Q: The target is adenosylcobinamide kinase from Bacillota.

Its sequence is: MGKGHLILVTGAARSGKSSYAEYLANLASEEVAYLATAQALDEEMEERIRLHTERRSHTWQTFEEPFNPGKVILNHYREYKVWLLDCITLLVANHLLSKVQPQDAVFISTEIEEFITREIENLINVVHTTDITLIAVTNEVGWGLVPPDPLSRAYRDIVGRANQKLAQAADDVYLVTVGIPMKLKSAANGSGS

The starting minibinder is: HSFFSFFIDDDTDPVEFIMAALSEMYRFVMNAGGSKKEKQEAWEEAREEVQKIINEAFKDDDD

Structure prediction before any mutation:
Amino acid sequence: MGKGHLILVTGAARSGKSSYAEYLANLASEEVAYLATAQALDEEMEERIRLHTERRSHTWQTFEEPFNPGKVILNHYREYKVWLLDCITLLVANHLLSKVQPQDAVFISTEIEEFITREIENLINVVHTTDITLIAVTNEVGWGLVPPDPLSRAYRDIVGRANQKLAQAADDVYLVTVGIPMKLKSAANGSGS
Amino acid sequence: HSFFSFFIDDDTDPVEFIMAALSEMYRFVMNAGGSKKEKQEAWEEAREEVQKIINEAFKDDDD
Repeated sequence: MGKGHLILVTGAARSGKSSYAEYLANLASEEVAYLATAQALDEEMEERIRLHTERRSHTWQTFEEPFNPGKVILNHYREYKVWLLDCITLLVANHLLSKVQPQDAVFISTEIEEFITREIENLINVVHTTDITLIAVTNEVGWGLVPPDPLSRAYRDIVGRANQKLAQAADDVYLVTVGIPMKLKSAANGSGS
Repeated sequence: HSFFSFFIDDDTDPVEFIMAALSEMYRFVMNAGGSKKEKQEAWEEAREEVQKIINEAFKDDDD
């Protein structure tokens, strides 16, 4: 226990990051648990989830969990050793949207960011206290325009800090761009070198 | 019925897309009536719509 492996896969839109994360998962196991952070809010969205699930391998199990993927892992880590979380970007958005109030739109309280950061830390702790491999998909921030309003700026900053915390904890970090993975960090070399 | 009138194409970066949706939510709430109740009602309506739009965009991009 406590020998879990964290792999972070990041990139921009249409970079190929999700395809590469799926490739890594398939290499690691024929039986992958897929953690979807999207919510099925209507019938059209439910149909898209079904079609997406059918395109994946028949041996993959899908868990829909918008808020607490770590809890799902704790409930099922004896059954599934390889987990693909898609994605951190939306997980952060789900938490932010669930907690922000109109008065926060002018100034996002540090308590909201601290809560979201703690949820990221809890996910990392679940990996470290189990024997699973987690492949977490996220997005790069800062390559676009800086938003003018405080709410979207807070989201950008929170995702950026969450990505840094995940990368610091990860054994491997990949940046996928133009369909090509670049390994930024590996467990064999450690961090900082 | 959607009270947000913006078009998001499939080439939009997911982070930029979420930021745009949050920016529109901010503008909608700040342009609502001045009472605390009116802003709260506007926020609840906008939050649910923004969550739908975000979920839809991510399912297309994550395939």

A: Every structure and binding outcome here is a computed prediction, with no experimental measurement behind it.

Q: What does V29Y, in the binder's first helix, do?

A: Predicted binding is improved. Valine only grazes the target's P102, whereas tyrosine rests against both P102 and A105. The longer aromatic side chain probably covers surface that valine cannot reach. Binder Q40 loses its hydrogen bond to target Q101, but the trade appears worthwhile, and this design becomes the baseline.

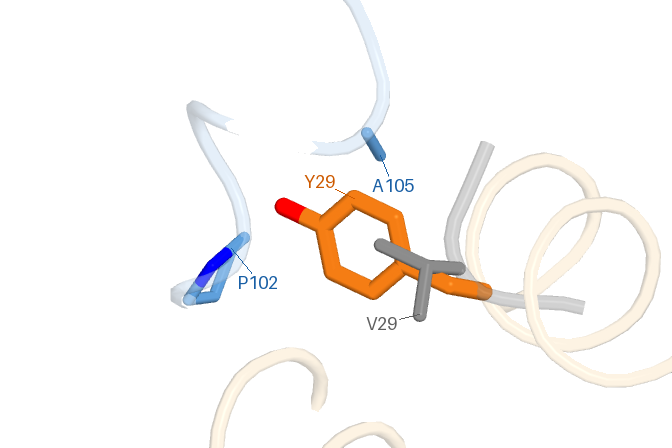
V29Y beside target P102 and A105, with the old side chain gray, the new one orange and target residues blue. The close-ups each come from a single predicted structure, whose polar contacts are dashed; the description keeps to bonds found in a majority of the models.

Q: How about R47M and E56F in the second helix?

A: Together they reduce predicted binding, so neither is kept. M47 retains arginine's contact with target L97 and adds V100. F56 lies against target M45 and R48, but cannot form glutamate's salt bridge to R48. Binder Q51 also stops packing against target Q39. Losing charged groups may cost more than the added nonpolar contact returns, though the two mutations' effects cannot be separated.

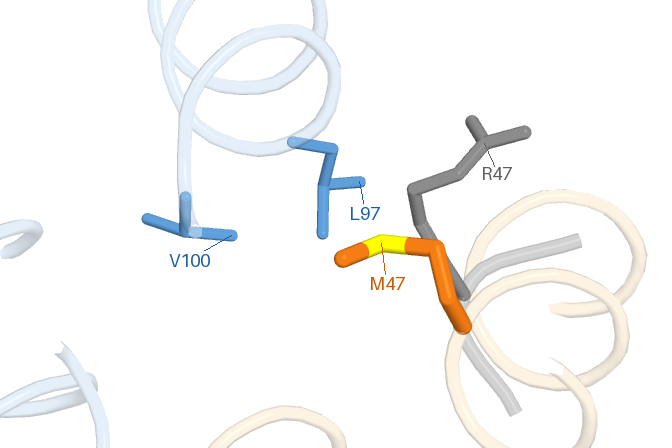
R47M with target L97 and V100.

Q: What happens with Y29I in the first helix and Q51N, K52I and K59W in the second?

A: Predicted binding is essentially unchanged, and the baseline stays. I29 gives up tyrosine's contacts with target P102 and A105. N51 hydrogen-bonds to target Q39, but loses glutamine's bond to N94 and its packing against Q39, L41 and L97. Meanwhile, I52 settles against target L41, which lysine only brushed. W59 replaces a positive charge near target R48 with a ring touching A36, A38, M45, I49 and H52. Gains and losses plausibly cancel.

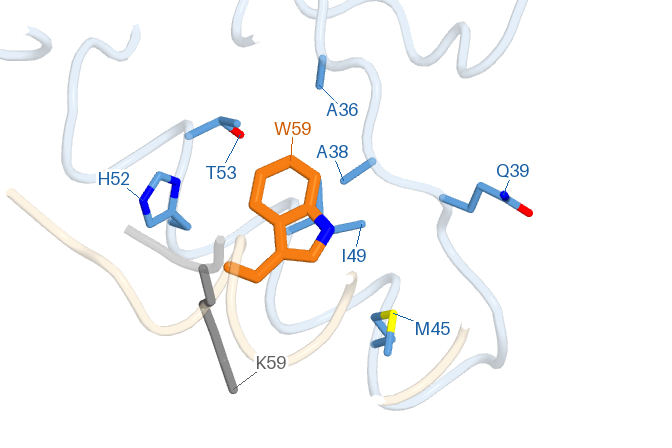
K59W among target A36, A38, M45, I49 and H52.

Q: And V15K in the first helix, with W43F, E56R and K59V in the second?

A: This design has reduced predicted binding and is set aside. V15 sat against target N139 and V141, while lysine hardly reaches N139. F43 loses tryptophan's hydrogen bond to the target's V100 backbone and its contact with A105. R56 forms a salt bridge with target E44 instead of R48, whose like charge is now close by. V59 removes a similar charge conflict and touches target R48 and I49. Binder D11 also loses its salt bridge to target R14, so no single cause stands out.

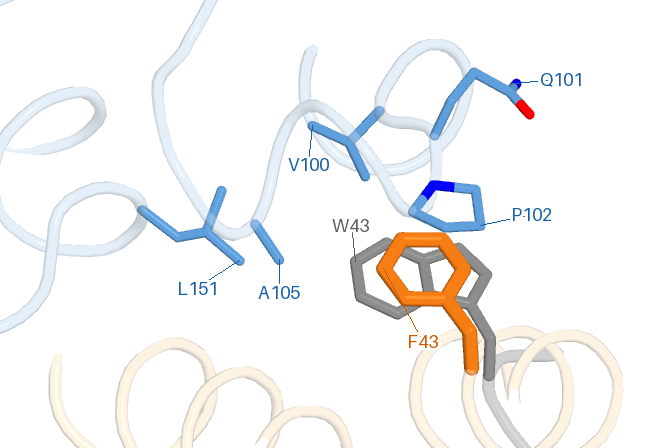
W43F near target V100, Q101, P102 and A105.

Q: What comes of combining D13H, M19N, Y26F and Q51R?

A: Predicted binding is reduced, and the baseline holds. In the loop before the first helix, H13 meets target A12, which aspartate only skimmed. Within that helix, N19 keeps target P147 and S152 but loses methionine's reach to Y155 and R156, and F26 loses target P150. In the second helix, R51 bonds to target Q39 while leaving N94 and L97. The salt bridge from binder D11 to target R14 also disappears. A short polar residue may fill methionine's space poorly, but that is only one candidate cause.

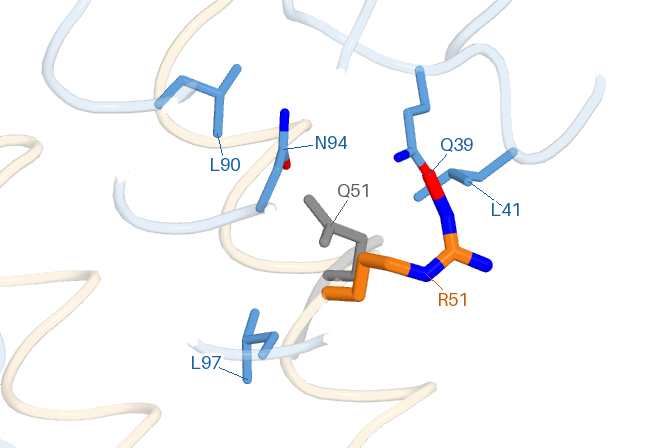
Q51R with target Q39, L41, N94 and L97.

Q: Does D13N alone make a difference?

A: It leaves predicted binding about the same and is not adopted. Both side chains sit at the fringe of target A12, A13, N139 and E140, suggesting that this baseline has little need for a negative charge there.

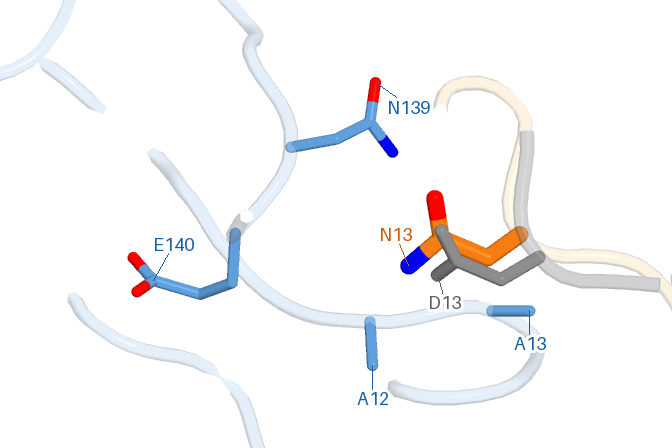
D13N beside target A12, A13, N139 and E140.

Q: What about the neighboring loop mutation, T12V?

A: Predicted binding is again unchanged, so threonine stays. Either residue makes only glancing contact with target A13, and exchanging a hydroxyl for a methyl seems to matter little at this edge.

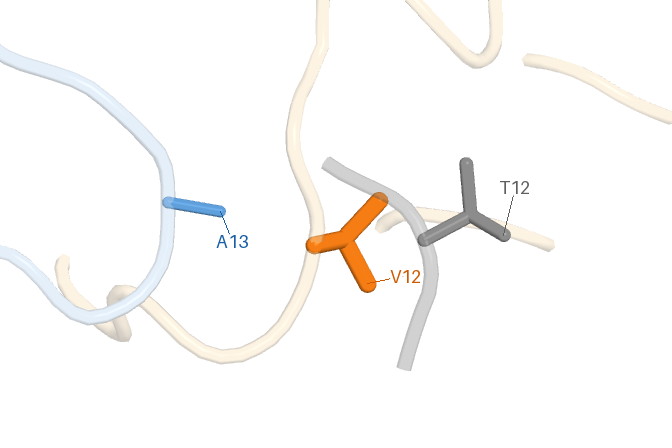
T12V near target A13, with the old binder overlaid on the new pose.

Q: How do W43A and R47Y fare in the second helix?

A: Predicted binding is greatly reduced, and both are dropped. In the baseline, W43 lies against target V100, Q101, P102 and A105 and hydrogen-bonds to the V100 backbone, while R47 leans on target L97. The mutant cannot be placed reliably, so its contacts are unknown. Stripping away the large ring is a plausible cause, but R47Y may contribute too.

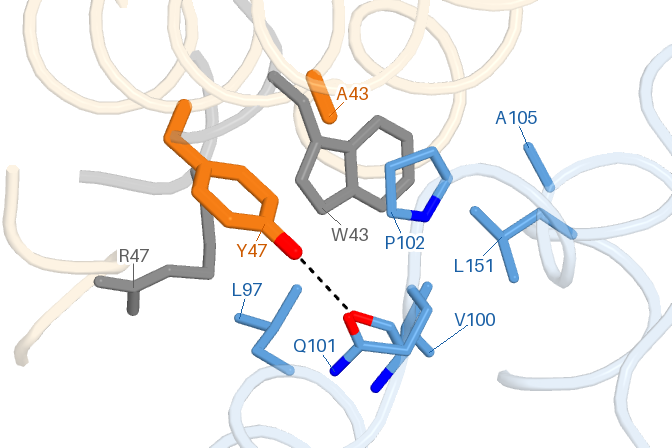
W43A and R47Y with target L97, V100, Q101, P102 and A105.

Q: What do P14F and V15A do at the start of the first helix?

A: They improve predicted binding, and both join Y29 in the baseline. Proline touched target A13 and N139; phenylalanine instead reaches C87, T89 and L90, a largely nonpolar patch suited to an aromatic ring. A15 keeps target N139 but releases V141. Binder D13 gains a hydrogen bond to target N139, and binder F58 picks up target A38 and D86. The smaller residue at 15 may help the ring settle, though this design does not separate their contributions.

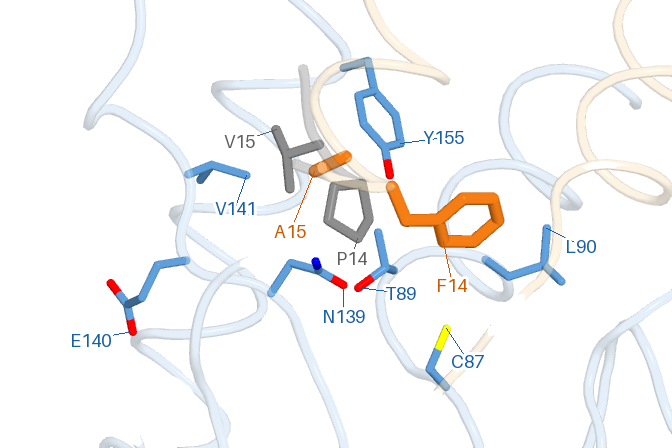
P14F and V15A with target C87, T89, L90, N139 and V141.

Q: On that baseline, what is the effect of D11N, Q51E, D61E and D62E?

A: There is no real change in predicted binding, and none is kept. In the loop, N11 replaces the salt bridge to target R14 with a hydrogen bond. E51 still touches target L97 but loses glutamine's bonds to Q39 and N94. Near the binder's tail, E61 and E62 remain as peripheral as the aspartates were, although binder D63 gains contacts with target S18 and S19. These polar interactions appear fairly interchangeable.

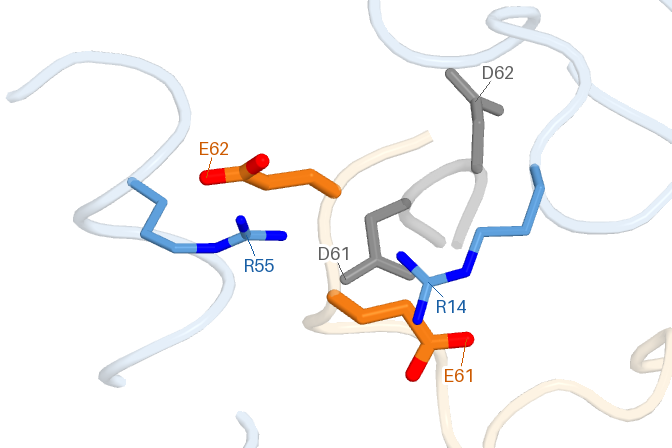
D61E and D62E near target R14 and R55, with the old binder overlaid on the new pose.

Q: And E56Q by itself?

A: Predicted binding holds steady, and the baseline keeps glutamate. This second-helix side chain shifts from target M45 to R48. E56 has no salt bridge to target R48 in the current baseline, which may explain why its charge is dispensable.

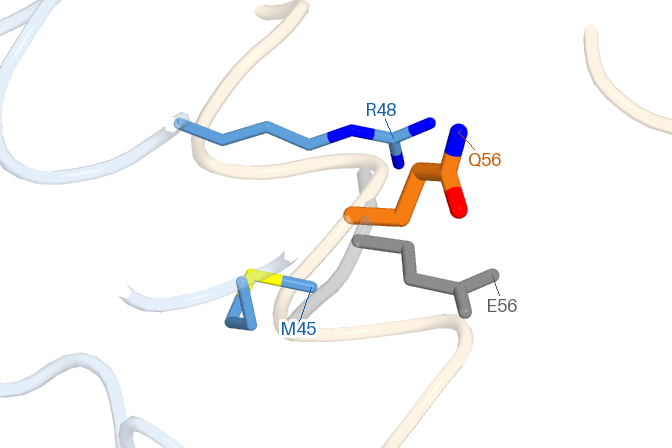
E56Q with target M45 and R48.

Q: What does D62G do in the tail?

A: Predicted binding is unchanged, and the mutation is not retained. Aspartate only brushes target R14 and S18, and glycine has no persistent contact, so there seems to be little to lose.

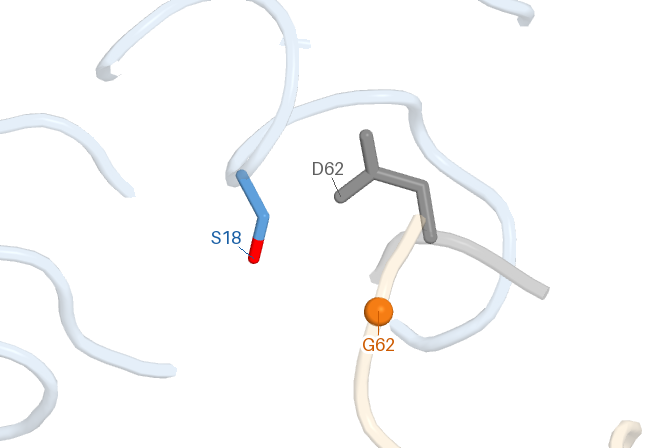
D62G near target S18, with the old binder overlaid on the new pose.

Q: What if D62G is paired with W43F?

A: The pair leaves predicted binding roughly unchanged, so the baseline stands. Phenylalanine preserves contact with target V100, Q101 and P102, while losing A105 and the hydrogen bond to the V100 backbone. G62 merely skirts target G16, K17 and S18. Since D62G alone is neutral, the ring at 43 probably matters more than its hydrogen bond. This also hints that the earlier design containing W43F suffers from its other mutations, although its baseline differs.

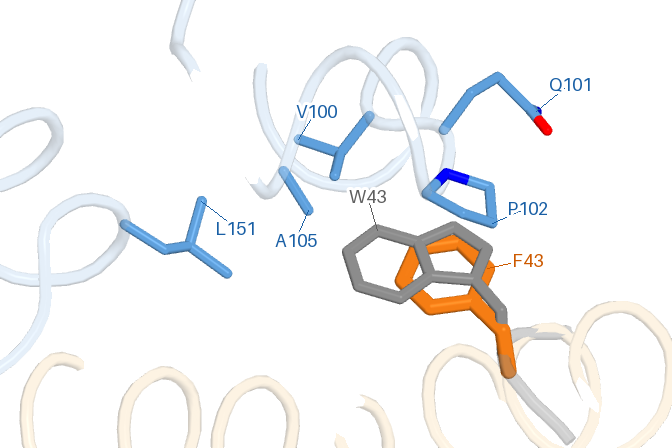
W43F beside target V100, Q101, P102 and A105.

Q: How does Y26V in the first helix fare with Q51K, I54V and D61S in the second?

A: Predicted binding is improved, and all four enter the baseline. V26 keeps target A105 and D149 but exchanges P150 for L151, a natural partner for a branched nonpolar side chain. K51 retains target L97 without glutamine's hydrogen bonds to Q39 and N94. V54, like isoleucine, only grazes target L90, and S61 loses aspartate's faint contacts. These changes do not clearly explain the gain, and no mutation can take the credit alone.

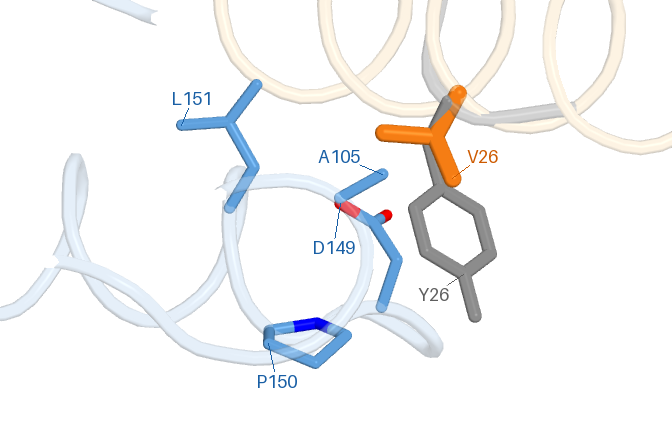
Y26V with target A105, D149, P150 and L151.

Q: What is the result of F14D?

A: It reduces predicted binding, so phenylalanine stays. The ring's packing against target C87, T89 and L90 gives way to marginal contact with C87, T89 and N139. A new backbone hydrogen bond from binder A15 to target N139 apparently cannot compensate. This single mutation supports the idea that the patch prefers nonpolar bulk to a small charged group.

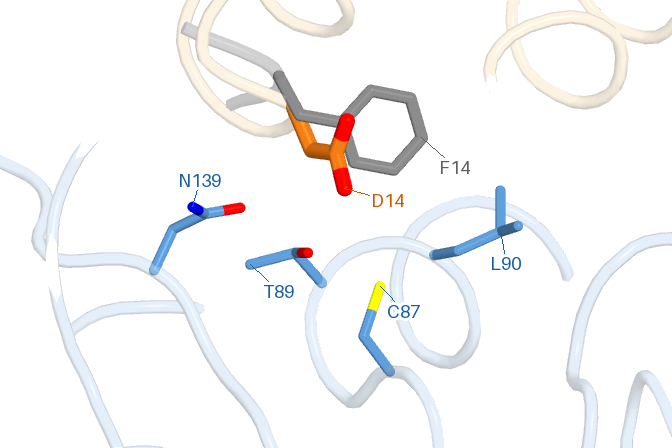
F14D beside target C87, T89, L90 and N139.

Q: And V26W?

A: Predicted binding is about the same, and valine remains. Tryptophan keeps target A105 and D149, trades L151 for P150 and hydrogen-bonds to the A105 backbone. However, binder M19 and S23 lose backbone hydrogen bonds with target S152, and M19 slips off target P147. Shifts along the helix may offset what the larger ring adds.

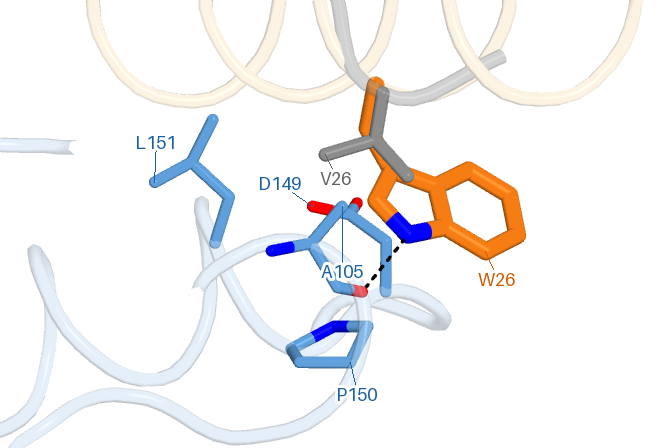
V26W with target A105, D149, P150 and L151.

Q: What follows from D10E, A15T, S23R and K59E?

A: Predicted binding is reduced, and none is carried forward. In the loop, E10 loses a backbone hydrogen bond with target R14. T15 adds target T89 and V141 to alanine's contact with N139, but binder D13 loses its bond to N139 and binder F14 leaves target C87. R23 lies against target P148 and D149 without serine's hydrogen bonds to D149 and S152. E59 moves from target R48 to I49, removing a like-charge pairing. The lost hydrogen bonds may outweigh the gains, though the cause is not isolated.

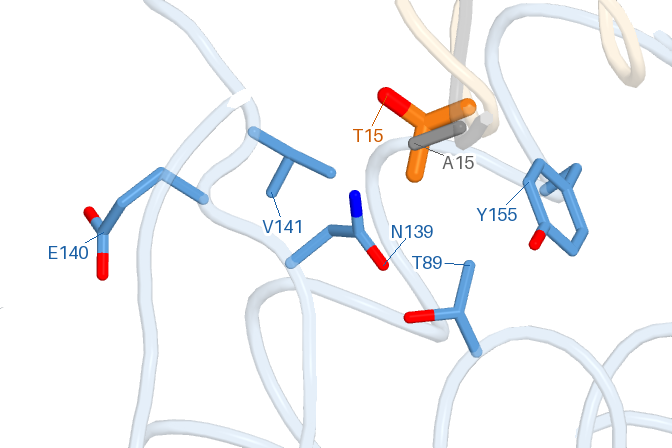
A15T near target T89, N139 and V141.

Q: Which design is best overall?

A: It is the one carrying P14F, V15A, Y26V, V29Y, Q51K, I54V and D61S. Its predicted binding is greatly improved over the start, and its interface is modelled with confidence.

Its sequence is: HSFFSFFIDDDTDFAEFIMAALSEMVRFYMNAGGSKKEKQEAWEEAREEVKKIVNEAFKDSDD

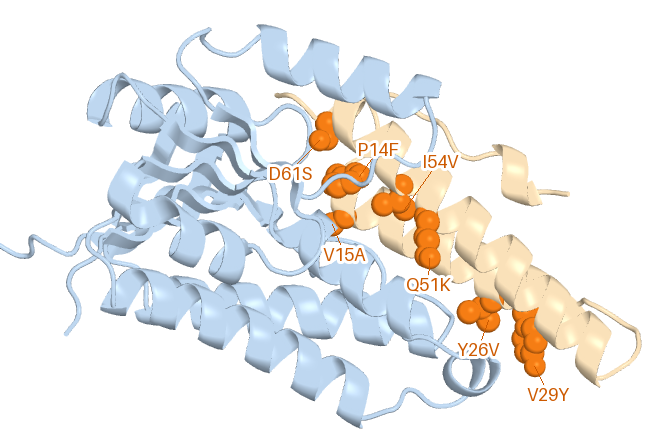
The whole final complex, with the target pale blue, the binder pale orange and side chains that differ from the start as orange spheres.

Q: What does this target want from a binder?

A: The predictions favor nonpolar helical faces anchored by aromatic rings. Binder F14 covers target C87, T89 and L90, and binder Y29 meets target P102 and A105. At binder position 43, either tryptophan or phenylalanine serves against target V100 to P102. Between these anchors, binder I18, M19, L22, M25 and V50 cover the target surface around L97 and Y155, while binder F58 adjoins target L90. Support for those positions comes mainly from modelled contacts.

The favored design also keeps a small alanine at binder position 15 and a serine at 23 that hydrogen-bonds to target D149 and S152. Position 26 accepts valine or tryptophan, and the single mutations at 12, 13, 56 and 62 make little difference.

The predictions argue most directly against aspartate at 14. With less certainty, because these mutations come in groups, they discourage removing the ring at 43, putting lysine at 15 or arginine at 23, shortening M19 to a polar residue, and replacing R47 with methionine or tyrosine.